Q: The target is a CarD-like/TRCF RNAP-interacting domain-containing protein from Eubacteriales, possibly just one domain of it. Its sequence is: MYQIGDYVVYGGSGVCQVMGVGTPASSACDRRRDYYTLHPLAGTETIYVPVDTRVSMRPVLTRREADALILQLPALSECPVYTKNPQLRSHAYQASFHANDSAELARLLKTIHHKDSDARKAGRQPGKADERFRKRAEELLYEELSVALGIPQDSVPQYIHQKLKAAGRS

The starting design, a 68-residue minibinder, is: MSRRRRRRLRRILRRLRRRLARIARRFDEDVDVVERLEISGDRVVLHVIIEFPDGEMVYIELDEPLPE

In silico complex, binder last:
């Protein structure tokens, strides 16, 4: 399925590179199963996952798919979560990460950004749980866009702005 | 093991456990986490098994140098 050198998005670990396929180097793994050996780009850990894992795993967006996603950002619907309970809100936000879908992360970011803007207009601070999930979703999305577009991660926000401005969708 | 080396090891272990906690929170299910520490020469490796409710397992290795 995936080959060595491929870039994939694996669950909540973000972008990983496939470093091995088949018999794992670690003796802790079940030797009767084939594994992918993954290295997250943002970390130094090694992940061994069965090739038939149920955990969501997909290729990194192509450049064309990344550009298309960016152009769709203004039209993305929001999915606000209305609860005062931080644990229930956190649980609802986690579903966006479980989907392993860049559009769902973008929807979450848009939703939280709008909520933060409303809070500031009302003289309130953003919620701490919301800020944690906003930061995590942003990290994951911008990491993937960075790889797909071939630009530094710190350049992604400006690229998005310029792309939307040039298309007249800012 | 020298006192200096033991102090470094304790710092590394705290860092590895914080990294593991962040990794474990990334899984959107109630998972069981089993960890085993390996100290080998100039490295510390934390071996982690994440077990999902249906019995599927994912293996993770966190690696840090342990200078003398």
């Amino acid at each position: 399925m995936y080959q060595i050198g491929d870039y994939v998005v694996y669950g909540g670990s973000g972008v990983c590179q496939v470093m091995g396929v088949g018999t794992p180097a670690s003796s802790a793994c079940d030797r009767r199963r084939d594994y992918y050996t993954l290295h997250p780009l943002a970390g130094t850990e090694t992940i061994y996952v069965p090739v038939d894992t149920r955990v969501s795993m997909r290729p990194v967006l192509t450049r064309r798919e990344a550009d298309a996603l960016i152009l769709q950002l203004p039209a993305l619907s929001e999915c606000p979560v209305y609860t005062k309970n931080p644990q229930l809100r956190s649980h609802a936000y986690q579903a966006s990460f479980h989907a392993n879908d860049s559009a769902e992360l973008a929807r979450l970011l848009k939703t939280i950004h709008h909520k933060d803007s409303d809070a500031r207009k009302a003289g309130r601070q953003p919620g701490k749980a919301d800020e944690r999930f906003r930061k995590r979703a942003e990290e994951l999305l911008y990491e993937e866009l960075s790889v797909a577009l071939g630009i530094p991660q710190d350049s992604v926000p400006q690229y998005i702005h310029q792309k939307l401005k040039a298309a007249g969708r800012s | 093991m020298s006192r200096r080396r033991r102090r470094r090891l304790r710092r590394i272990l705290r860092r590895l456990r914080r990294r593991l906690a962040r990794i474990a929170r990334r899984f959107d299910e109630d998972v069981d986490v089993v960890e085993r520490l390996e100290i080998s020469g100039d490295r510390v490796v934390l071996h982690v098994i994440i077990e999902f409710p249906d019995g599927e397992m994912v293996y993770i290795e966190l690696d840090e140098p342990l200078p003398e």

Where do they meet?

A: The binder's third strand pairs with the target strand bearing Thr46 and Tyr48. Its first helix lies by the target's Gly12, Glu45 and Arg136, and acidic binder residues face the target's Arg54. All structures and effects on binding here come from prediction, not from laboratory measurement. Each variant is compared with the reference, the best design up to that point.

Q: What do E56R and M57L do in the binder's third strand?

A: The variant is expected to be a weaker binder. The binder's Glu56 hydrogen-bonds to the target's Thr53 and the backbone of Arg54, whereas Met57 only grazes the target's Pro50. The variant cannot be placed reliably, so its contacts are unknown. A positive charge near the target's Arg54 is a plausible problem, but the mutations are not separated.

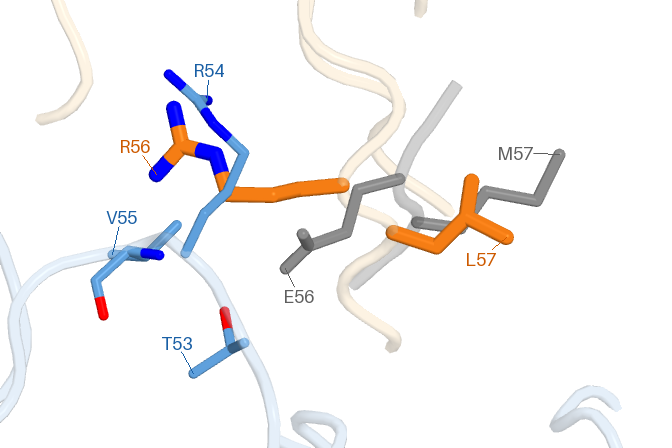
E56R and M57L laid onto the earlier pose near Thr53, Arg54 and Val55, with old side chains gray, new ones orange and target residues blue. The close-ups each come from a single predicted structure, whose polar contacts are dashed; the text goes by what most predictions agree on, which may be fewer bonds.

Q: And L62F, farther along that strand?

A: The modelled interface improves greatly, and this becomes the reference. Like leucine, phenylalanine rests against the target's Glu45, and its broad ring may cover that side chain better. Elsewhere, the binder's Phe27 reaches the target's Val55, and its Glu64 gains a hydrogen bond to the target's Thr44 as its Arg19 loses one.

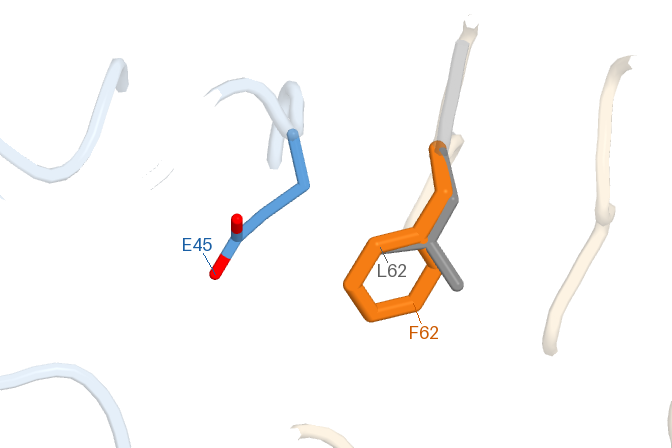
L62F beside the target's Glu45.

Q: What about F62R?

A: It is inferior by the score. Arginine forms a salt bridge with the target's Glu45 and a hydrogen bond to Thr44, while the binder's Glu64 loses its bond to Thr44. These exposed polar interactions, which compete with water, apparently do not make up for the ring.

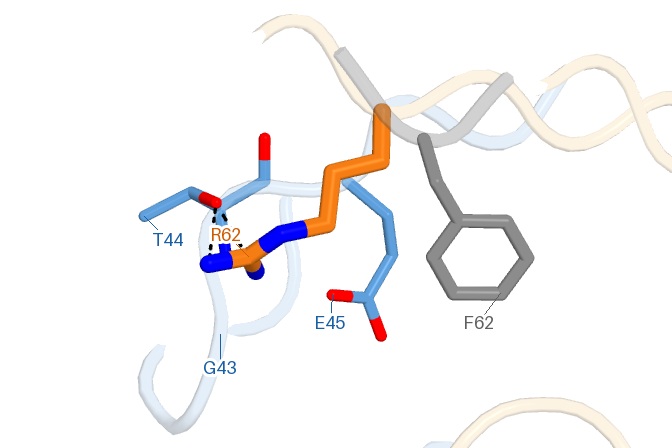
F62R with the target's Gly43, Thr44 and Glu45.

Q: How does I23Q, in the first helix, fare with F62K?

A: The modelled interface deteriorates. Both isoleucine and glutamine at 23 only brush the target around Ser13 and Glu45. The binder's Lys62 lies against the target's Glu45 and bonds to Thr44, and again Glu64's bond disappears. The resemblance to arginine points to position 62, though glutamine may contribute.

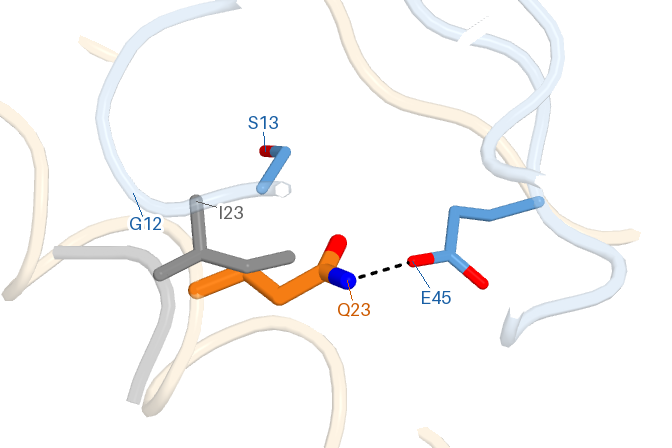
I23Q near the target's Gly12, Ser13 and Glu45.

Q: What happens with R26A and F62P?

A: This variant is expected to be a much weaker binder. At the helix end, the binder's Arg26 contacts the target's Gly11 and Gly12 and bonds to the Gly11 backbone; alanine hardly reaches them. Proline nearly loses contact with the target's Glu45 and, lacking a backbone NH, generally suits strands poorly. Either mutation could be responsible.

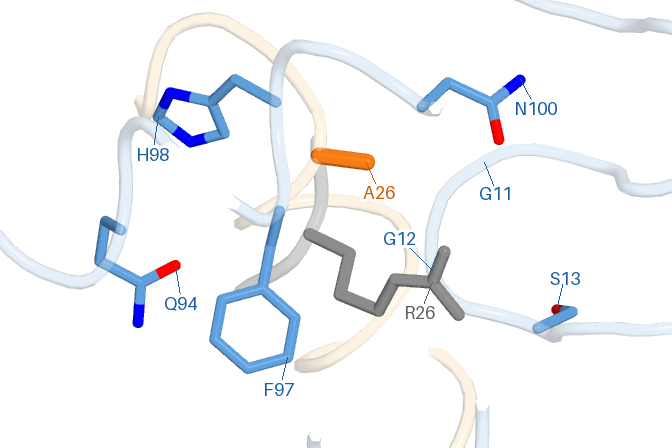
R26A near the target's Gly11, Gly12 and His98.

Q: And E56G alone?

A: By the score, it is inferior. Glycine keeps no stable contact, giving up glutamate's hydrogen bonds to the target's Thr53 and Arg54 backbone. Those bonds probably help anchor the strand, which glycine's flexibility may also loosen.

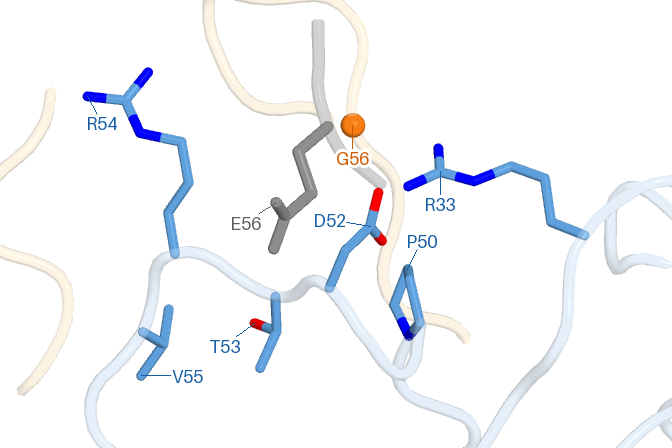
E56G near the target's Pro50, Thr53 and Arg54.

Q: What comes of Y59F with E61V, both in the pairing strand?

A: The modelled interface improves, making this the reference. Both positions keep their backbone hydrogen bonds, 59 to the target's Tyr48 and 61 to Thr46. The ring at 59 stays against the target's Ala28, Cys29 and Tyr48 and trades Ser26 for Tyr35, while valine adds contact with Tyr48. Less polar side chains may suit this patch, and valine favors strands, but neither mutation can take sole credit.

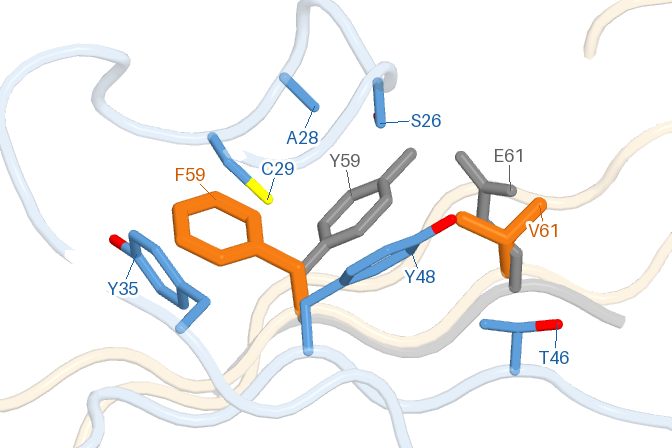
Y59F and E61V with the target's Cys29, Tyr35, Thr46 and Tyr48.

Q: Between them lies Ile60. What does I60V do?

A: The score is essentially unchanged, so isoleucine stays. Both side chains sit against the target's Glu45 and Ile47, suggesting that the extra carbon adds little.

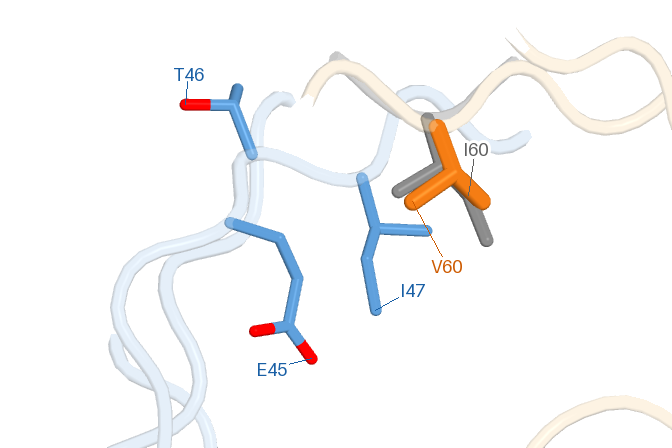
I60V beside the target's Glu45, Thr46 and Ile47.

Q: How about the loop mutations F27T and D54Y?

A: The variant is expected to bind about as well, and is not kept. Threonine gives up most of the contact that the binder's Phe27 makes with the target's Tyr10, Gly12 and Val55. Tyrosine still leans on the target's Arg54, without aspartate's salt bridge. Either these interactions matter little or the changes offset each other.

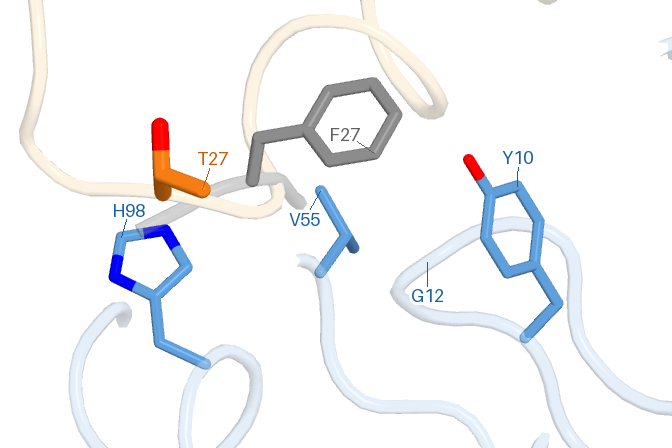
F27T near the target's Tyr10, Gly12, Val55 and His98.

Q: What about R26N with M57L?

A: This is expected to be a stronger binder and becomes the reference. Asparagine keeps the hydrogen bond that arginine now makes to the target's Gly12 backbone, adds one to Gln94, and removes a positive charge near the target's Arg136. Leucine, like methionine, meets the target only lightly. Relief of repulsion is a reasonable inference, though leucine's share is unknown.

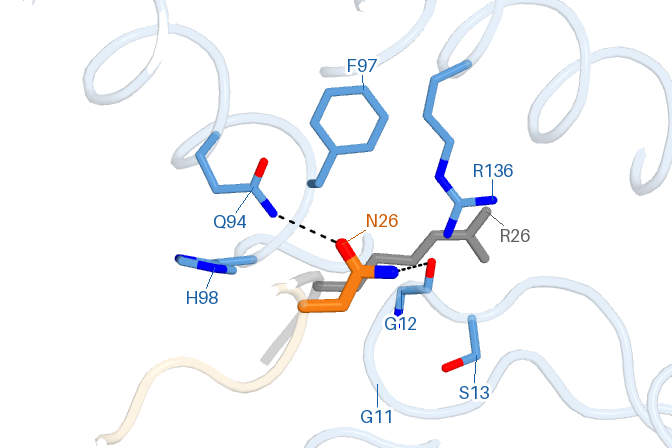
R26N with the target's Gly12, Gln94 and Arg136.

Q: And N26G with V48A?

A: The modelled interface holds about level, and the reference stands. Glycine loses asparagine's bonds to the target's Gly12 and Gln94, although the backbone of the binder's Arg25 picks up Gln94. Binder position 48, in the second strand, has no lasting target contact either way. Asparagine's bonds therefore look dispensable.

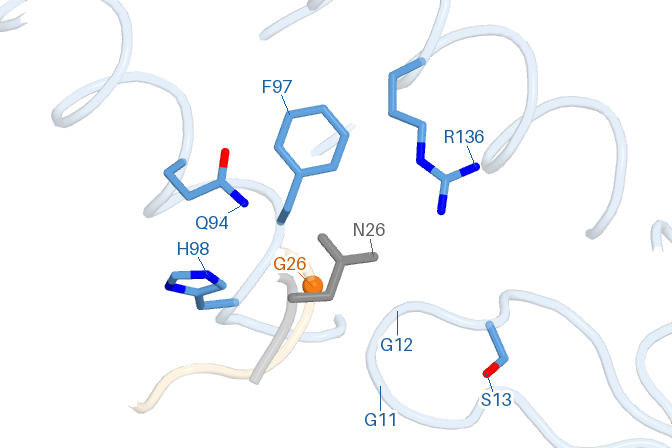
N26G near the target's Gly12, Gln94 and His98.

Q: What does D30G do, in the loop after the helix?

A: The variant is inferior by the score. Neither residue has a steady contact with the target, though the binder's Arg22 slips off the target's Arg136. The contacts offer no clear explanation; a floppier loop is one possibility.

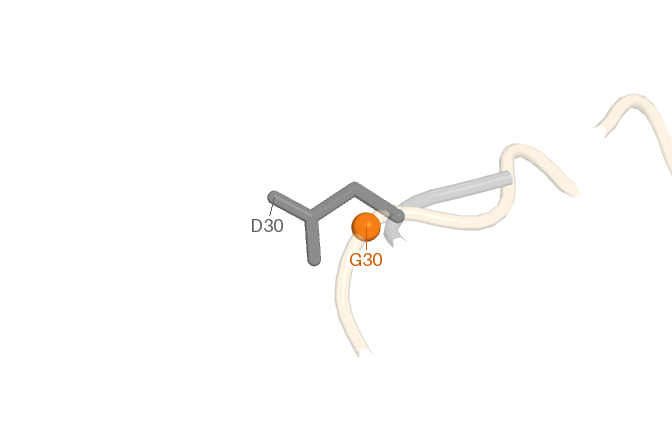
D30G, with no target residue close enough to be drawn.

Q: How do R19H and E56N fare?

A: The modelled interface deteriorates sharply. In the binder's helix, histidine replaces Arg19's salt bridge to the target's Glu45 with a hydrogen bond. The shorter, neutral Asn56 leaves the target's Pro50, Thr53 and Arg54 and bonds to Arg33 instead. Disturbing both regions at once may explain the size of the drop.

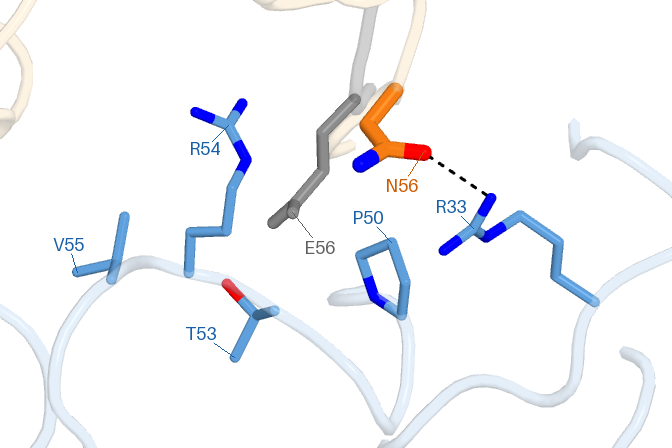
E56N with the target's Arg33, Pro50, Thr53 and Arg54.

Q: What about E56Y with L57F?

A: A weaker binder is expected. Tyrosine preserves the hydrogen bonds to the target's Thr53 and Arg54 backbone, and the binder's Phe57 adds a backbone bond to the target's Tyr35, so lost contacts do not explain it. Glutamate's charge may matter near Arg54, or the ring at 57 may fit poorly.

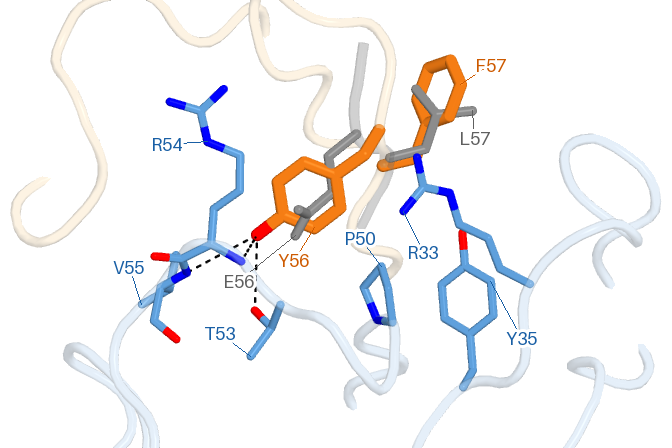
E56Y and L57F with the target's Tyr35, Pro50, Thr53 and Arg54.

Q: And E56R with L57M?

A: The modelled interface deteriorates. Arginine merely skims the target's Thr53 and loses glutamate's hydrogen bonds, while methionine gains a backbone bond to the target's Tyr35. Arginine at 56 has now fared worse with either residue at 57, making it the likelier cause.

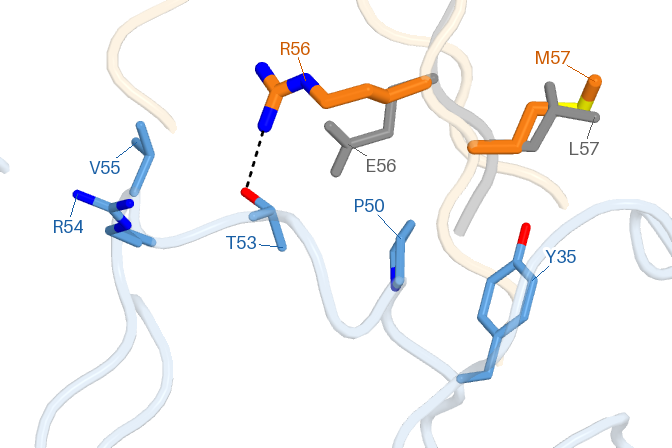
E56R and L57M near the target's Tyr35, Thr53 and Arg54.

Q: What does N26Y do?

A: It is neither superior nor inferior by the score, so asparagine stays. Tyrosine exchanges the hydrogen bonds for contact with the target's Gly11, Gly12 and Phe97. This position seems to accept neutral residues of very different sizes.

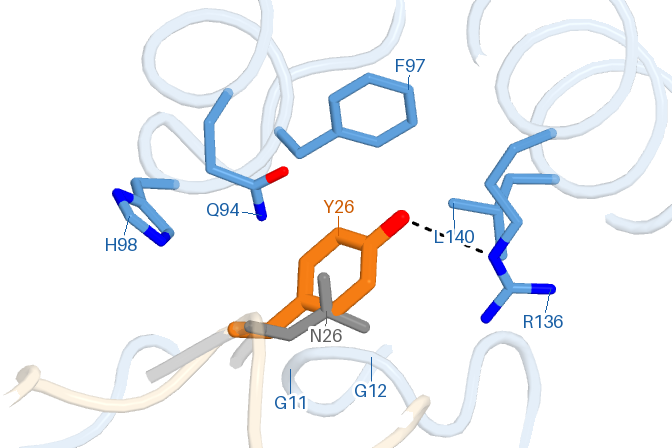
N26Y with the target's Gly11, Gly12 and Phe97.

Q: And D28N, in the adjoining loop?

A: The modelled interface is about as good as before, and the mutation is not kept. Aspartate touches and hydrogen-bonds to the target's His98, whereas asparagine only grazes His98 and Gln94. That bond seems to contribute little.

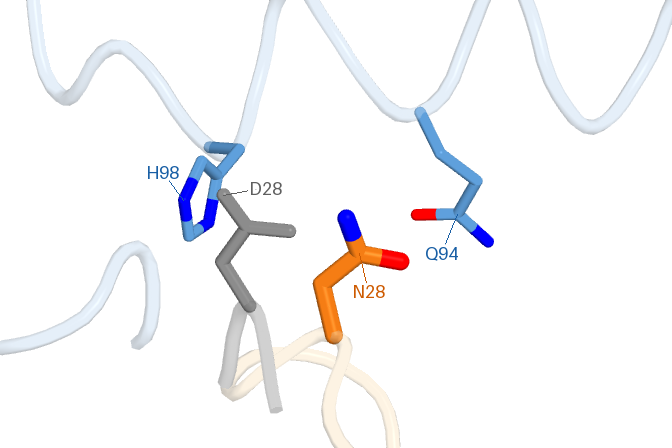
D28N near the target's Gln94 and His98.

Q: Which design is best overall?

A: The one carrying R26N, M57L, Y59F, E61V and L62F. It is expected to be a much stronger binder than the start, and its interface is predicted with confidence. Its sequence is: MSRRRRRRLRRILRRLRRRLARIARNFDEDVDVVERLEISGDRVVLHVIIEFPDGELVFIVFDEPLPE

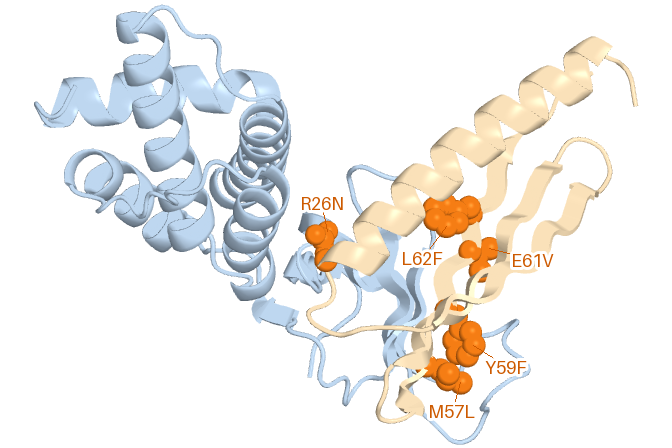
The whole final complex, with the target pale blue, the binder pale orange and side chains that differ from the start as orange spheres.

Q: What does this target want from a binder?

A: The predictions favor a strand that pairs with the target's Thr46 and Tyr48 and carries nonpolar side chains: phenylalanine at 59 together with valine at 61, isoleucine or valine at 60, and above all phenylalanine at 62, against the target's Glu45. They favor glutamate at 56, bonded to the target's Thr53 and Arg54 backbone, since every variant replacing it fares worse. A neutral residue seems preferable at 26, near the target's Arg136, and the binder's Arg19 is worth keeping for its salt bridge to Glu45, though neither point is isolated.

The predictions disfavor arginine at 56 or 62 and glycine at 30 or 56, and probably lysine or proline at 62. A new salt bridge or hydrogen bond does not by itself make a better modelled interface.